The target was the phosphocarrier protein HPr from Microbacteriaceae, a small protein that relays phosphate during bacterial sugar uptake. The binder was a helical minibinder of 84 residues.

Target sequence: MGGGRPMTGVSSRYARVVTLVNADGLHARPAAEFVKLAGSSGGRVTVNGRDARSLLAILSLGLMQGAELEIATDDLDGRGAVDALADLVATGFERTDR

Starting design: SDEIEEAVEKLKKLIEKIEKDRSGEEEAADKLVKLIDKLRDLIIKEGLSEEEREKIAEVLDKAAKLLIALEEAAEKKKKKKKKQ

Backbone model:
């Protein structure tokens, strides 16, 4: 039946939890790509509570293969970015060029 | 930390060098990646003071933007060569 989160929770919070599958985790190239994608949205997005638009914050998480990321926003404008970032992580940062 | 400060200074100098001459975009991107990863490893190992945090965040933001620009430029050159 229906899955996922079709409705906002309390205070419009929307979150996805994903696991890093790429061998090197959030090293320089995937981290830069992650931050770029986070910055392209109009909403504020966090990863494990830290600003997803800050490369320092992302690198400081020390996330390796197998680590869980909670990607979240309290903004309706940020929900698309949460989904896009979650998909990017789930594919192991494979290019989906369009 | 002295190692973190040293890595940050190397990264700053590399950014300046690339901004003056962007020939060899793929090689320049590789050099940026190595320094960013070295800094990542140092940050994870040692942590950062508040004084270090603000300075390093600014440098990393510049490095990330430059890395993306270099990789996009290198990609465009590869696409042109394959078409021709």
């Amino acid at each position: 039946m229906g899955g996922g989160r079709p409705m906002t929770g309390v205070s419009s919070r929307y979150a996805r939890v994903v696991t890093l599958v790429n061998a090197d985790g959030l090293h320089a190239r995937p981290a830069a790509e992650f931050v770029k994608l986070a910055g392209s949205s109009g909403g504020r997005v966090t990863v494990n509570g830290r600003d997803a638009r800050s490369l320092l914050a992302i690198l400081s998480l020390g996330l390796m293969q197998g680590a869980e990321l909670e990607i979240a926003t309290d903004d309706l404008d940020g929900r698309g970015a949460v989904d896009a970032l979650a998909d990017l992580v789930a594919t192991g940062f494979e290019r989906t060029d369009r | 930390s002295d190692e973190i400060e040293e890595a940050v200074e190397k990264l700053k100098k590399l950014i300046e060098k690339i901004e003056k001459d962007r020939s060899g975009e793929e090689e320049a991107a590789d050099k940026l990646v190595k320094l960013i990863d070295k800094l990542r490893d140092l940050i994870i190992k040692e942590g950062l003071s508040e004084e270090e945090r603000e300075k390093i965040a600014e440098v990393l933001d510049k490095a990330a933007k430059l890395l993306i620009a270099l990789e996009e430029a290198a990609e465009k050159k590869k696409k042109k060569k394959k078409k021709q």

The site on the target comprised one helix running through Ala28, Arg29, Ala32, Glu33 and Lys36, a second carrying Leu55, Leu56, Leu59 and Ser60, and nearby loop residues including Leu26, His27, Gly62 and Leu63. It was therefore a greasy surface edged with charge. In the starting design, binder helix 2 lay against the first target helix and the loops, where Asp30 formed a salt bridge with target Arg29, and Asp37 and Arg40 hydrogen-bonded to target backbone. Binder helix 3 placed Leu60 on the target leucines, Ile68 on Ala32 and Lys36, and Glu71 and Glu72 in salt bridges with Arg29 and Lys36. The structures and the binding effects reported here were all computed, and experiments would be needed to confirm them.

## R40W, L48F and I68L

This mutant changed binder helix 2 (R40W), the loop (L48F) and helix 3 (I68L). It was predicted to bind the target far worse than the starting design, which remained the working design. Arg40 had hydrogen-bonded to the backbone of target Leu26 and Leu63 and packed on His27 and Leu59. Trp40 instead bonded to the backbone of Leu59 and packed on Leu59 and Met64. Phe48 and Leu68 kept their predecessors' contacts, so the lost polar contacts at position 40 may have mattered most, although the mutations were not separated.

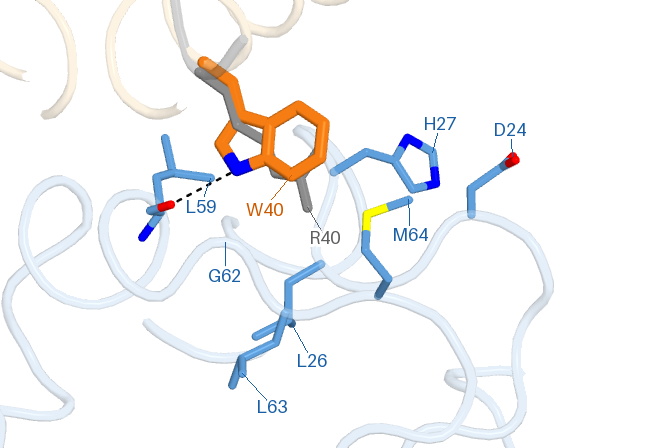
Close-up of R40W near target Leu26, His27, Leu59 and Met64, with the old side chain in gray, the new one in orange and target residues in blue. These views use one predicted model apiece and draw its polar contacts as dashes; the description keeps to bonds found in a majority of the models.

## R40Y and R53A

The next mutant combined R40Y on binder helix 2 with R53A at the start of helix 3. Predicted binding strength was far lower than for the working design, which was kept. Tyr40 still packed on target His27 and Leu59, and reached Gly62, but lost both backbone hydrogen bonds made by Arg40. Ala53 was too short to maintain Arg53's packing on Leu56. Either loss could have contributed.

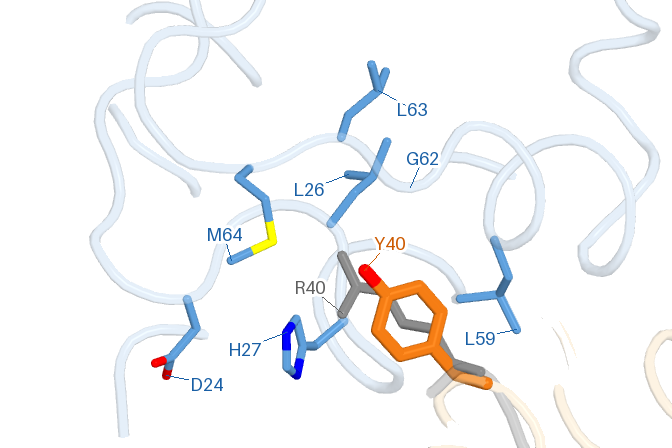
Close-up of R40Y beside target His27, Leu59 and Gly62.

## A57Y and D61N

Both mutations lay on binder helix 3. Predicted binding to the target was preserved, at about the level of the working design, and neither mutation was carried forward. Ala57 had packed on target Leu56, whereas Tyr57 packed on Ser54. Asp61 had made no steady contact, but Asn61 hydrogen-bonded to the backbone of Arg53 and Leu55. The new polar contacts may have offset the lost packing on Leu56.

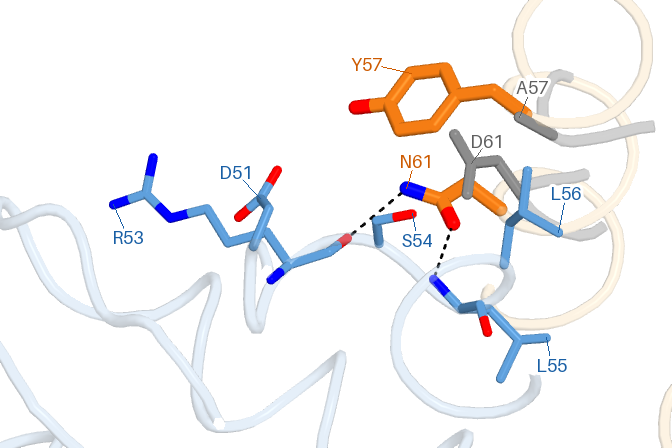
Close-up of A57Y and D61N with target Arg53, Ser54, Leu55 and Leu56.

## A29W and E75Y

This mutant placed aromatic residues on binder helix 2 (A29W) and helix 3 (E75Y). It was predicted to bind worse than the working design, which stayed in place. Binder Ala29 had scarcely met target Arg29, while Trp29 packed against it. The neighbouring salt bridge from binder Asp30 to that arginine disappeared, however, and the bulky Trp29 may have disturbed it. Position 75 made no steady contact before or after.

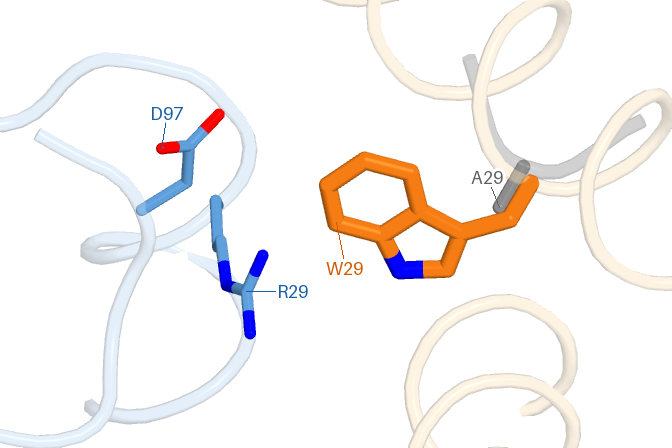
Close-up of A29W beside target Arg29 and Asp97.

## V33A, I44L and I56V

Three aliphatic side chains were exchanged, two on binder helix 2 (V33A, I44L) and one on helix 3 (I56V). Predicted binding strength was higher than for the working design, and all three mutations were carried forward. Ala33 kept its packing on target Arg29 but lost Ala28. Leu44 retained Gly62 and added Ser60, and Val56 packed on Leu56, which Ile56 had only grazed. Arg40 lost its backbone hydrogen bonds yet still packed on Leu59. The gain may reflect a better fit of the aliphatic side chains, but it cannot be assigned to one of them.

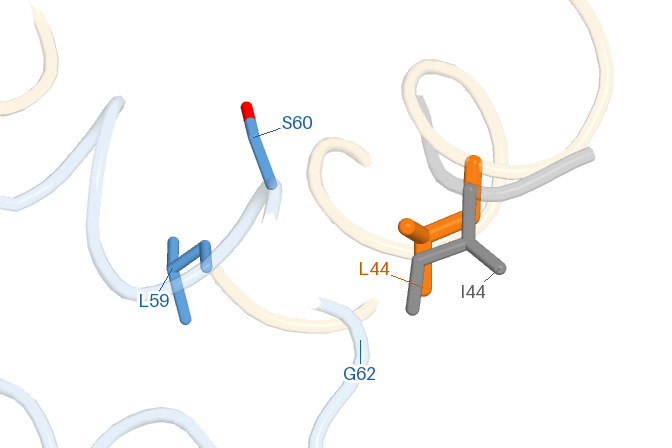
Close-up of I44L with target Leu59, Ser60 and Gly62.

## A33L and R53Y

This mutant enlarged position 33 on binder helix 2 and replaced Arg53 on helix 3 with tyrosine. Binding was predicted to be impaired, and the working design was unchanged. Both new side chains gained contact: Leu33 packed on target Ala28 as well as Arg29, and Tyr53 packed on Leu56. Meanwhile, binder Leu67 and Glu71 lost their packing on Arg29, and Ile68 lost Ala32. The added bulk may have displaced helix 3, at a greater cost than the new contacts repaid.

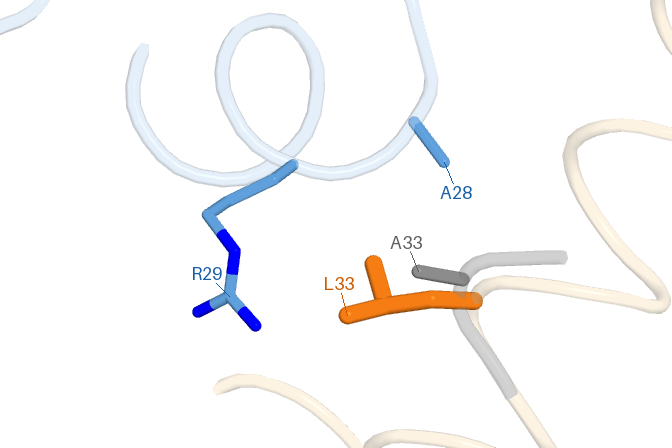
Close-up of A33L against target Ala28 and Arg29.

## L48I, I68K and E71D

The mutations fell in the binder loop (L48I) and on helix 3 (I68K, E71D). The mutant was predicted to bind the target about as well as the working design, and none of the three was kept. Ile48 still packed on target Leu56. Lys68 kept Ala32 and Lys36 but lost Glu33, and Asp71 held its salt bridge with Arg29 while adding one with Arg98. Retaining the negative charge at position 71 probably helped to preserve the interface.

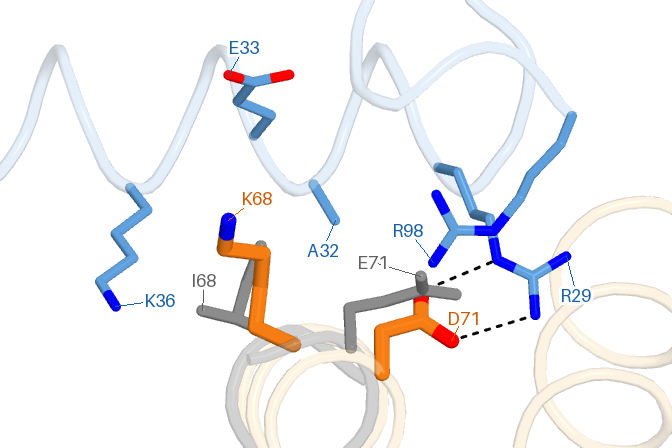
Close-up of I68K and E71D with target Arg29, Ala32, Glu33, Lys36 and Arg98.

## D37H and L60Y

One mutation was on binder helix 2 (D37H) and the other on helix 3 (L60Y). Predicted binding strength was lower than for the working design, which was retained. His37 kept the hydrogen bond to the backbone of target Ala28 and also packed on His27. Tyr60 touched the same three leucines as Leu60 had. Elsewhere, binder Ala33 lost Arg29 and Ala57 lost Leu56. The direct contacts do not explain the result, though a larger, more polar ring may have suited the leucine patch less well.

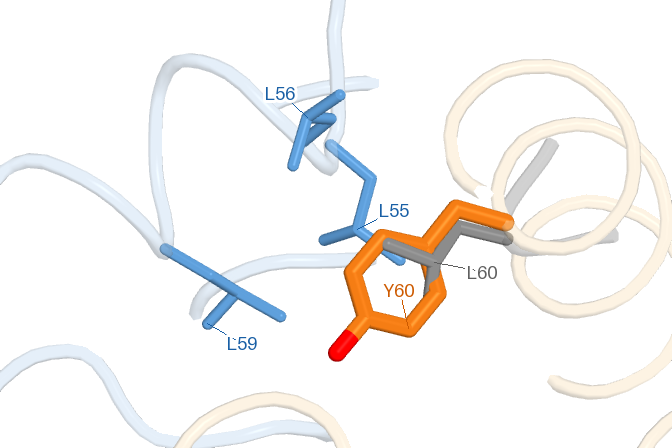
Close-up of L60Y against target Leu55, Leu56 and Leu59.

## R40Q and E71Y

This mutant removed a charge from each helix, through R40Q on binder helix 2 and E71Y on helix 3. Binding was predicted to be preserved at about the level of the working design, and neither mutation was adopted. Gln40 kept the packing on target Leu59 and added a hydrogen bond to its backbone. Tyr71 still packed on Arg29 but could not form Glu71's salt bridge, and Asp30 lost its own bridge to that arginine. The new contact at position 40 may have compensated for these losses.

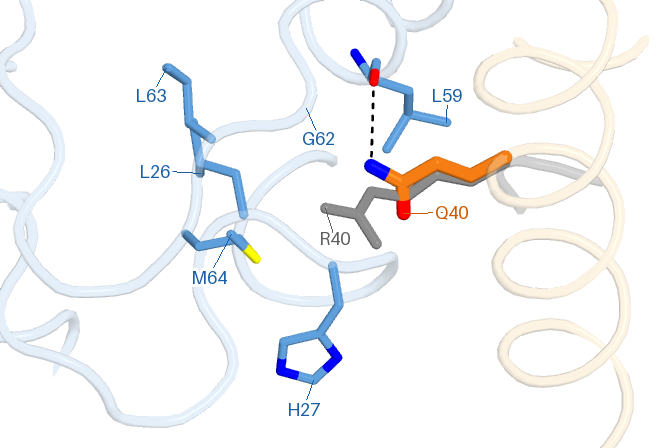
Close-up of R40Q with target Leu59 and the neighbouring loop residues.

## A33H and E72R

Here A33H altered binder helix 2 and E72R reversed a charge on helix 3. The mutant was predicted to bind the target far worse than the working design, which stood. His33 exchanged Ala33's packing on target Arg29 for a hydrogen bond. Glu72 had formed a salt bridge with Lys36, whereas Arg72 set a like charge beside it. That repulsion is a plausible cause, although His33 was also larger than alanine and its share is unknown.

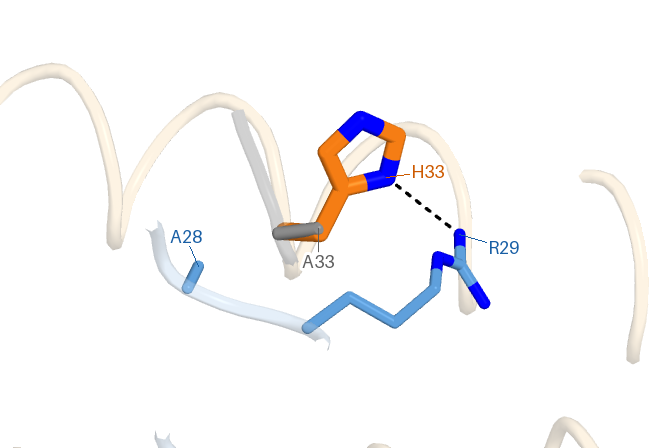
Close-up of A33H beside target Ala28 and Arg29.

## R40V and E72K

The mutations were R40V on binder helix 2 and E72K on helix 3. Predicted binding strength was lower than for the working design, so neither was carried forward. Val40 still packed on target Leu59 but offered no polar group. Lys72 replaced the salt bridge to Lys36 with two like charges in proximity, and binder Leu60 lost Leu59. The charge clash probably contributed.

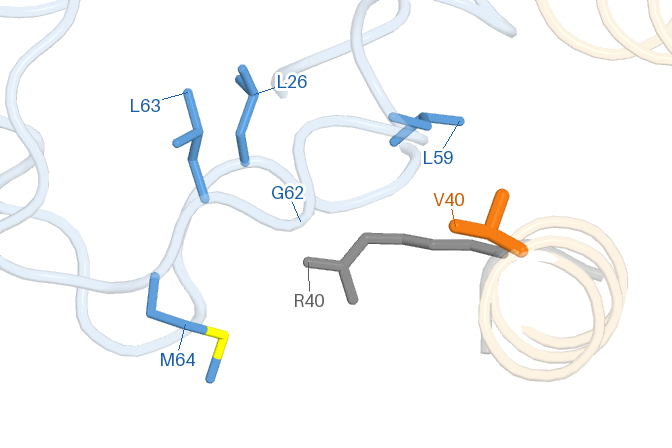
Close-up of R40V near target Leu59, Gly62 and Leu63.

## D37N and L67R

This mutant paired D37N on binder helix 2 with L67R on helix 3. Binding was predicted to be severely impaired, and the working design was kept. In that design, Asp37 hydrogen-bonded to the backbone of target Ala28 and packed on it, while Leu67 packed on Arg29. The mutant could not be placed reliably on the target, so its contacts cannot be read. Arg67 would, however, have brought positive charge towards Arg29, which may have been unfavourable.

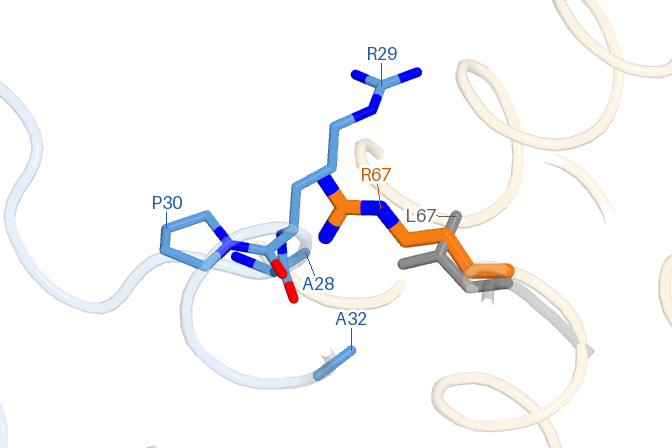
Close-up of L67R, laid onto the earlier design's pose, near target Ala28, Arg29 and Ala32.

## L60S and E72M

Both mutations were on binder helix 3. The mutant was predicted to bind the target worse than the working design, which remained unchanged. Leu60 had packed on target Leu55, Leu56 and Leu59, but Ser60 reached only Leu55. Met72 lost the salt bridge with Lys36 and scarcely touched it. A small polar side chain was probably a poor substitute among leucines, though the lost charge pair may also have counted.

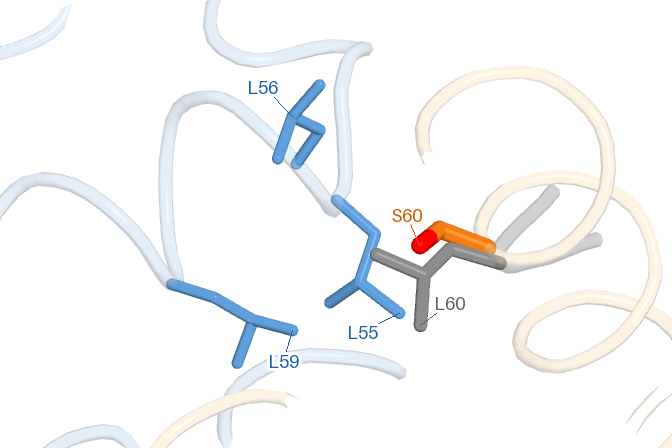
Close-up of L60S with target Leu55, Leu56 and Leu59.

## I43E and L60A

This mutant introduced a charge on binder helix 2 (I43E) and shortened a side chain on helix 3 (L60A). Predicted binding strength was far lower than for the working design, which was retained. Ile43 had packed on target Leu56, while Glu43 turned to Ser60, packing on it and forming a hydrogen bond. Ala60 made only slight contact with Leu55. Together the mutations removed much of the nonpolar packing on the leucine patch, a likely reason for the drop.

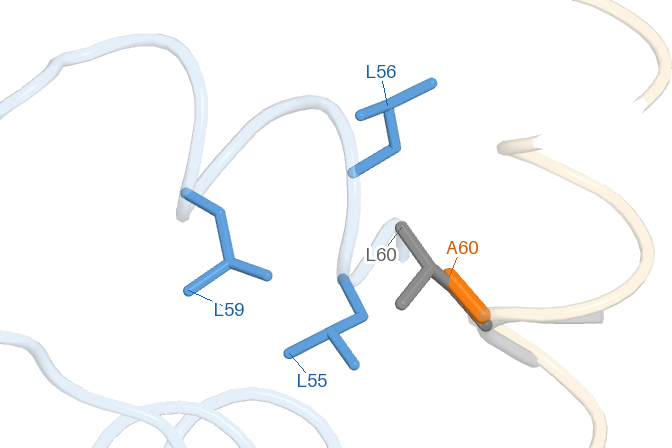
Close-up of L60A with target Leu55, Leu56 and Leu59.

## R40E and E71Q

R40E reversed a charge on binder helix 2, and E71Q neutralised one on helix 3. Binding was predicted to be impaired, and neither mutation was kept. Glu40 still packed on target Leu59 and gained a hydrogen bond to His27. Gln71 exchanged the salt bridge with Arg29 for hydrogen bonds to Arg29 and Glu33. The loss of that charge pair may have weakened binding, but the reversal at position 40 could equally have done so.

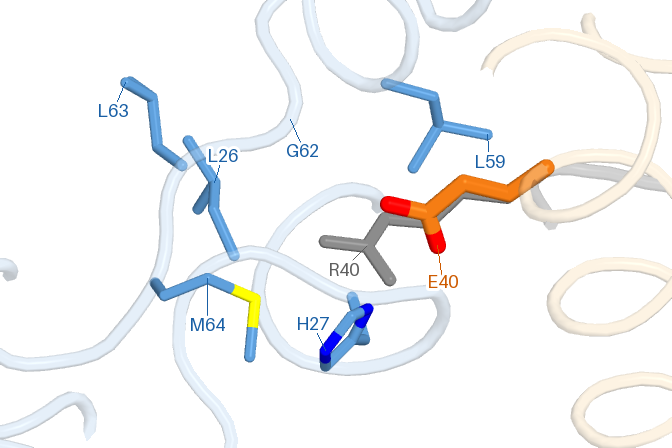
Close-up of R40E with target His27, Leu59 and nearby loop residues.

## A33V, E72P and E75Y

A33V restored the starting residue on binder helix 2, while E72P and E75Y altered helix 3. The mutant was predicted to bind the target worse than the working design, which was left as it was. Val33 regained target Ala28 while keeping Arg29. Pro72 made no steady contact in place of the salt bridge with Lys36, and Tyr75 only brushed Thr96. Proline also tends to disrupt helices, which may explain part of the loss.

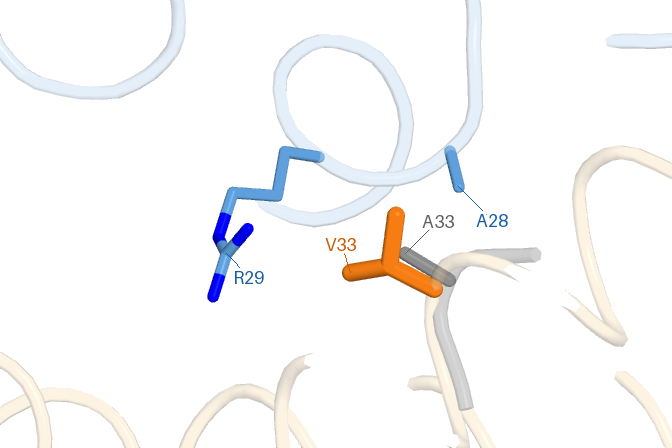
Close-up of A33V against target Ala28 and Arg29.

## I68V and K78R

Both mutations lay on binder helix 3. Predicted binding strength was higher than for the working design, and both were carried forward. Val68 kept the packing on target Ala32 and Lys36 but gave up Glu33. Position 78 made no steady contact with either side chain. Nearby, binder Ala64 gained Leu55 and Leu67 gained Ala32. The smaller valine may have allowed this closer packing, although K78R was not tested separately.

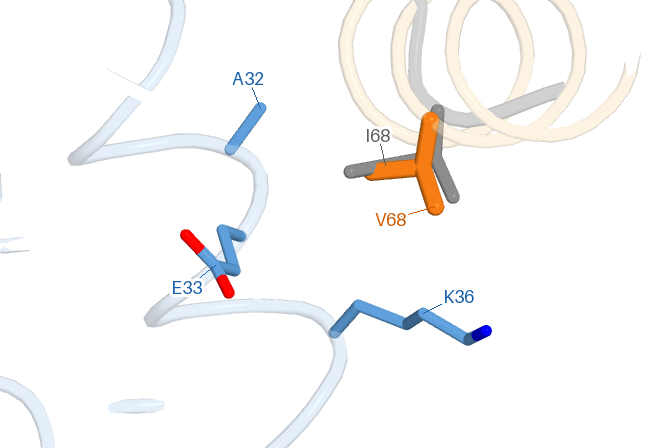
Close-up of I68V with target Ala32, Glu33 and Lys36.

## The final design

The last mutant was the best design overall and was predicted to bind better than the starting design. It carried V33A, I44L, I56V, I68V and K78R.

Final design: SDEIEEAVEKLKKLIEKIEKDRSGEEEAADKLAKLIDKLRDLILKEGLSEEEREKVAEVLDKAAKLLVALEEAAEKKRKKKKKQ

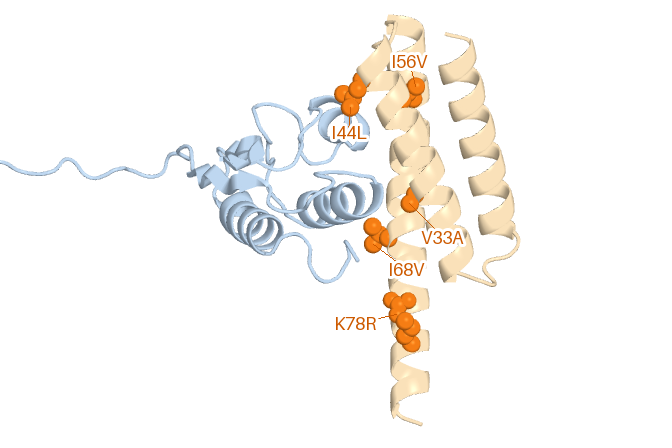
The whole final complex, with the target in pale blue, the binder in pale orange and the side chains that differ from the start shown as orange spheres.

## What this target wants from a binder

The predictions favored a nonpolar core flanked by matched charges. On binder helix 3, Leu60 covered target Leu55, Leu56 and Leu59, and every mutant with tyrosine, serine or alanine there ranked lower, always alongside a second mutation. Compact aliphatic residues suited positions 56 and 68, and leucine suited position 44. Position 68 also tolerated lysine in one combination.

At position 33, against Arg29, alanine was favored: the mutants with leucine, histidine or valine there all fared worse, each with a partner mutation. Glu72 opposite Lys36 was the most consistent charge, since arginine, lysine, methionine and proline all appeared in weaker mutants. Position 71 was more forgiving, as aspartate and even tyrosine occurred in mutants that held level. Asp37, bonded to the backbone of Ala28, was best left alone, because both mutants that changed it lost predicted strength.

Position 40 favored arginine, with glutamine tolerated; tryptophan, tyrosine, valine and glutamate all came in weaker combinations. The predictions advise against positive charge near Lys36, polar or shortened side chains on the leucine patch, and extra bulk at position 33. Because most mutations were tested together, these remain preferences rather than proven rules.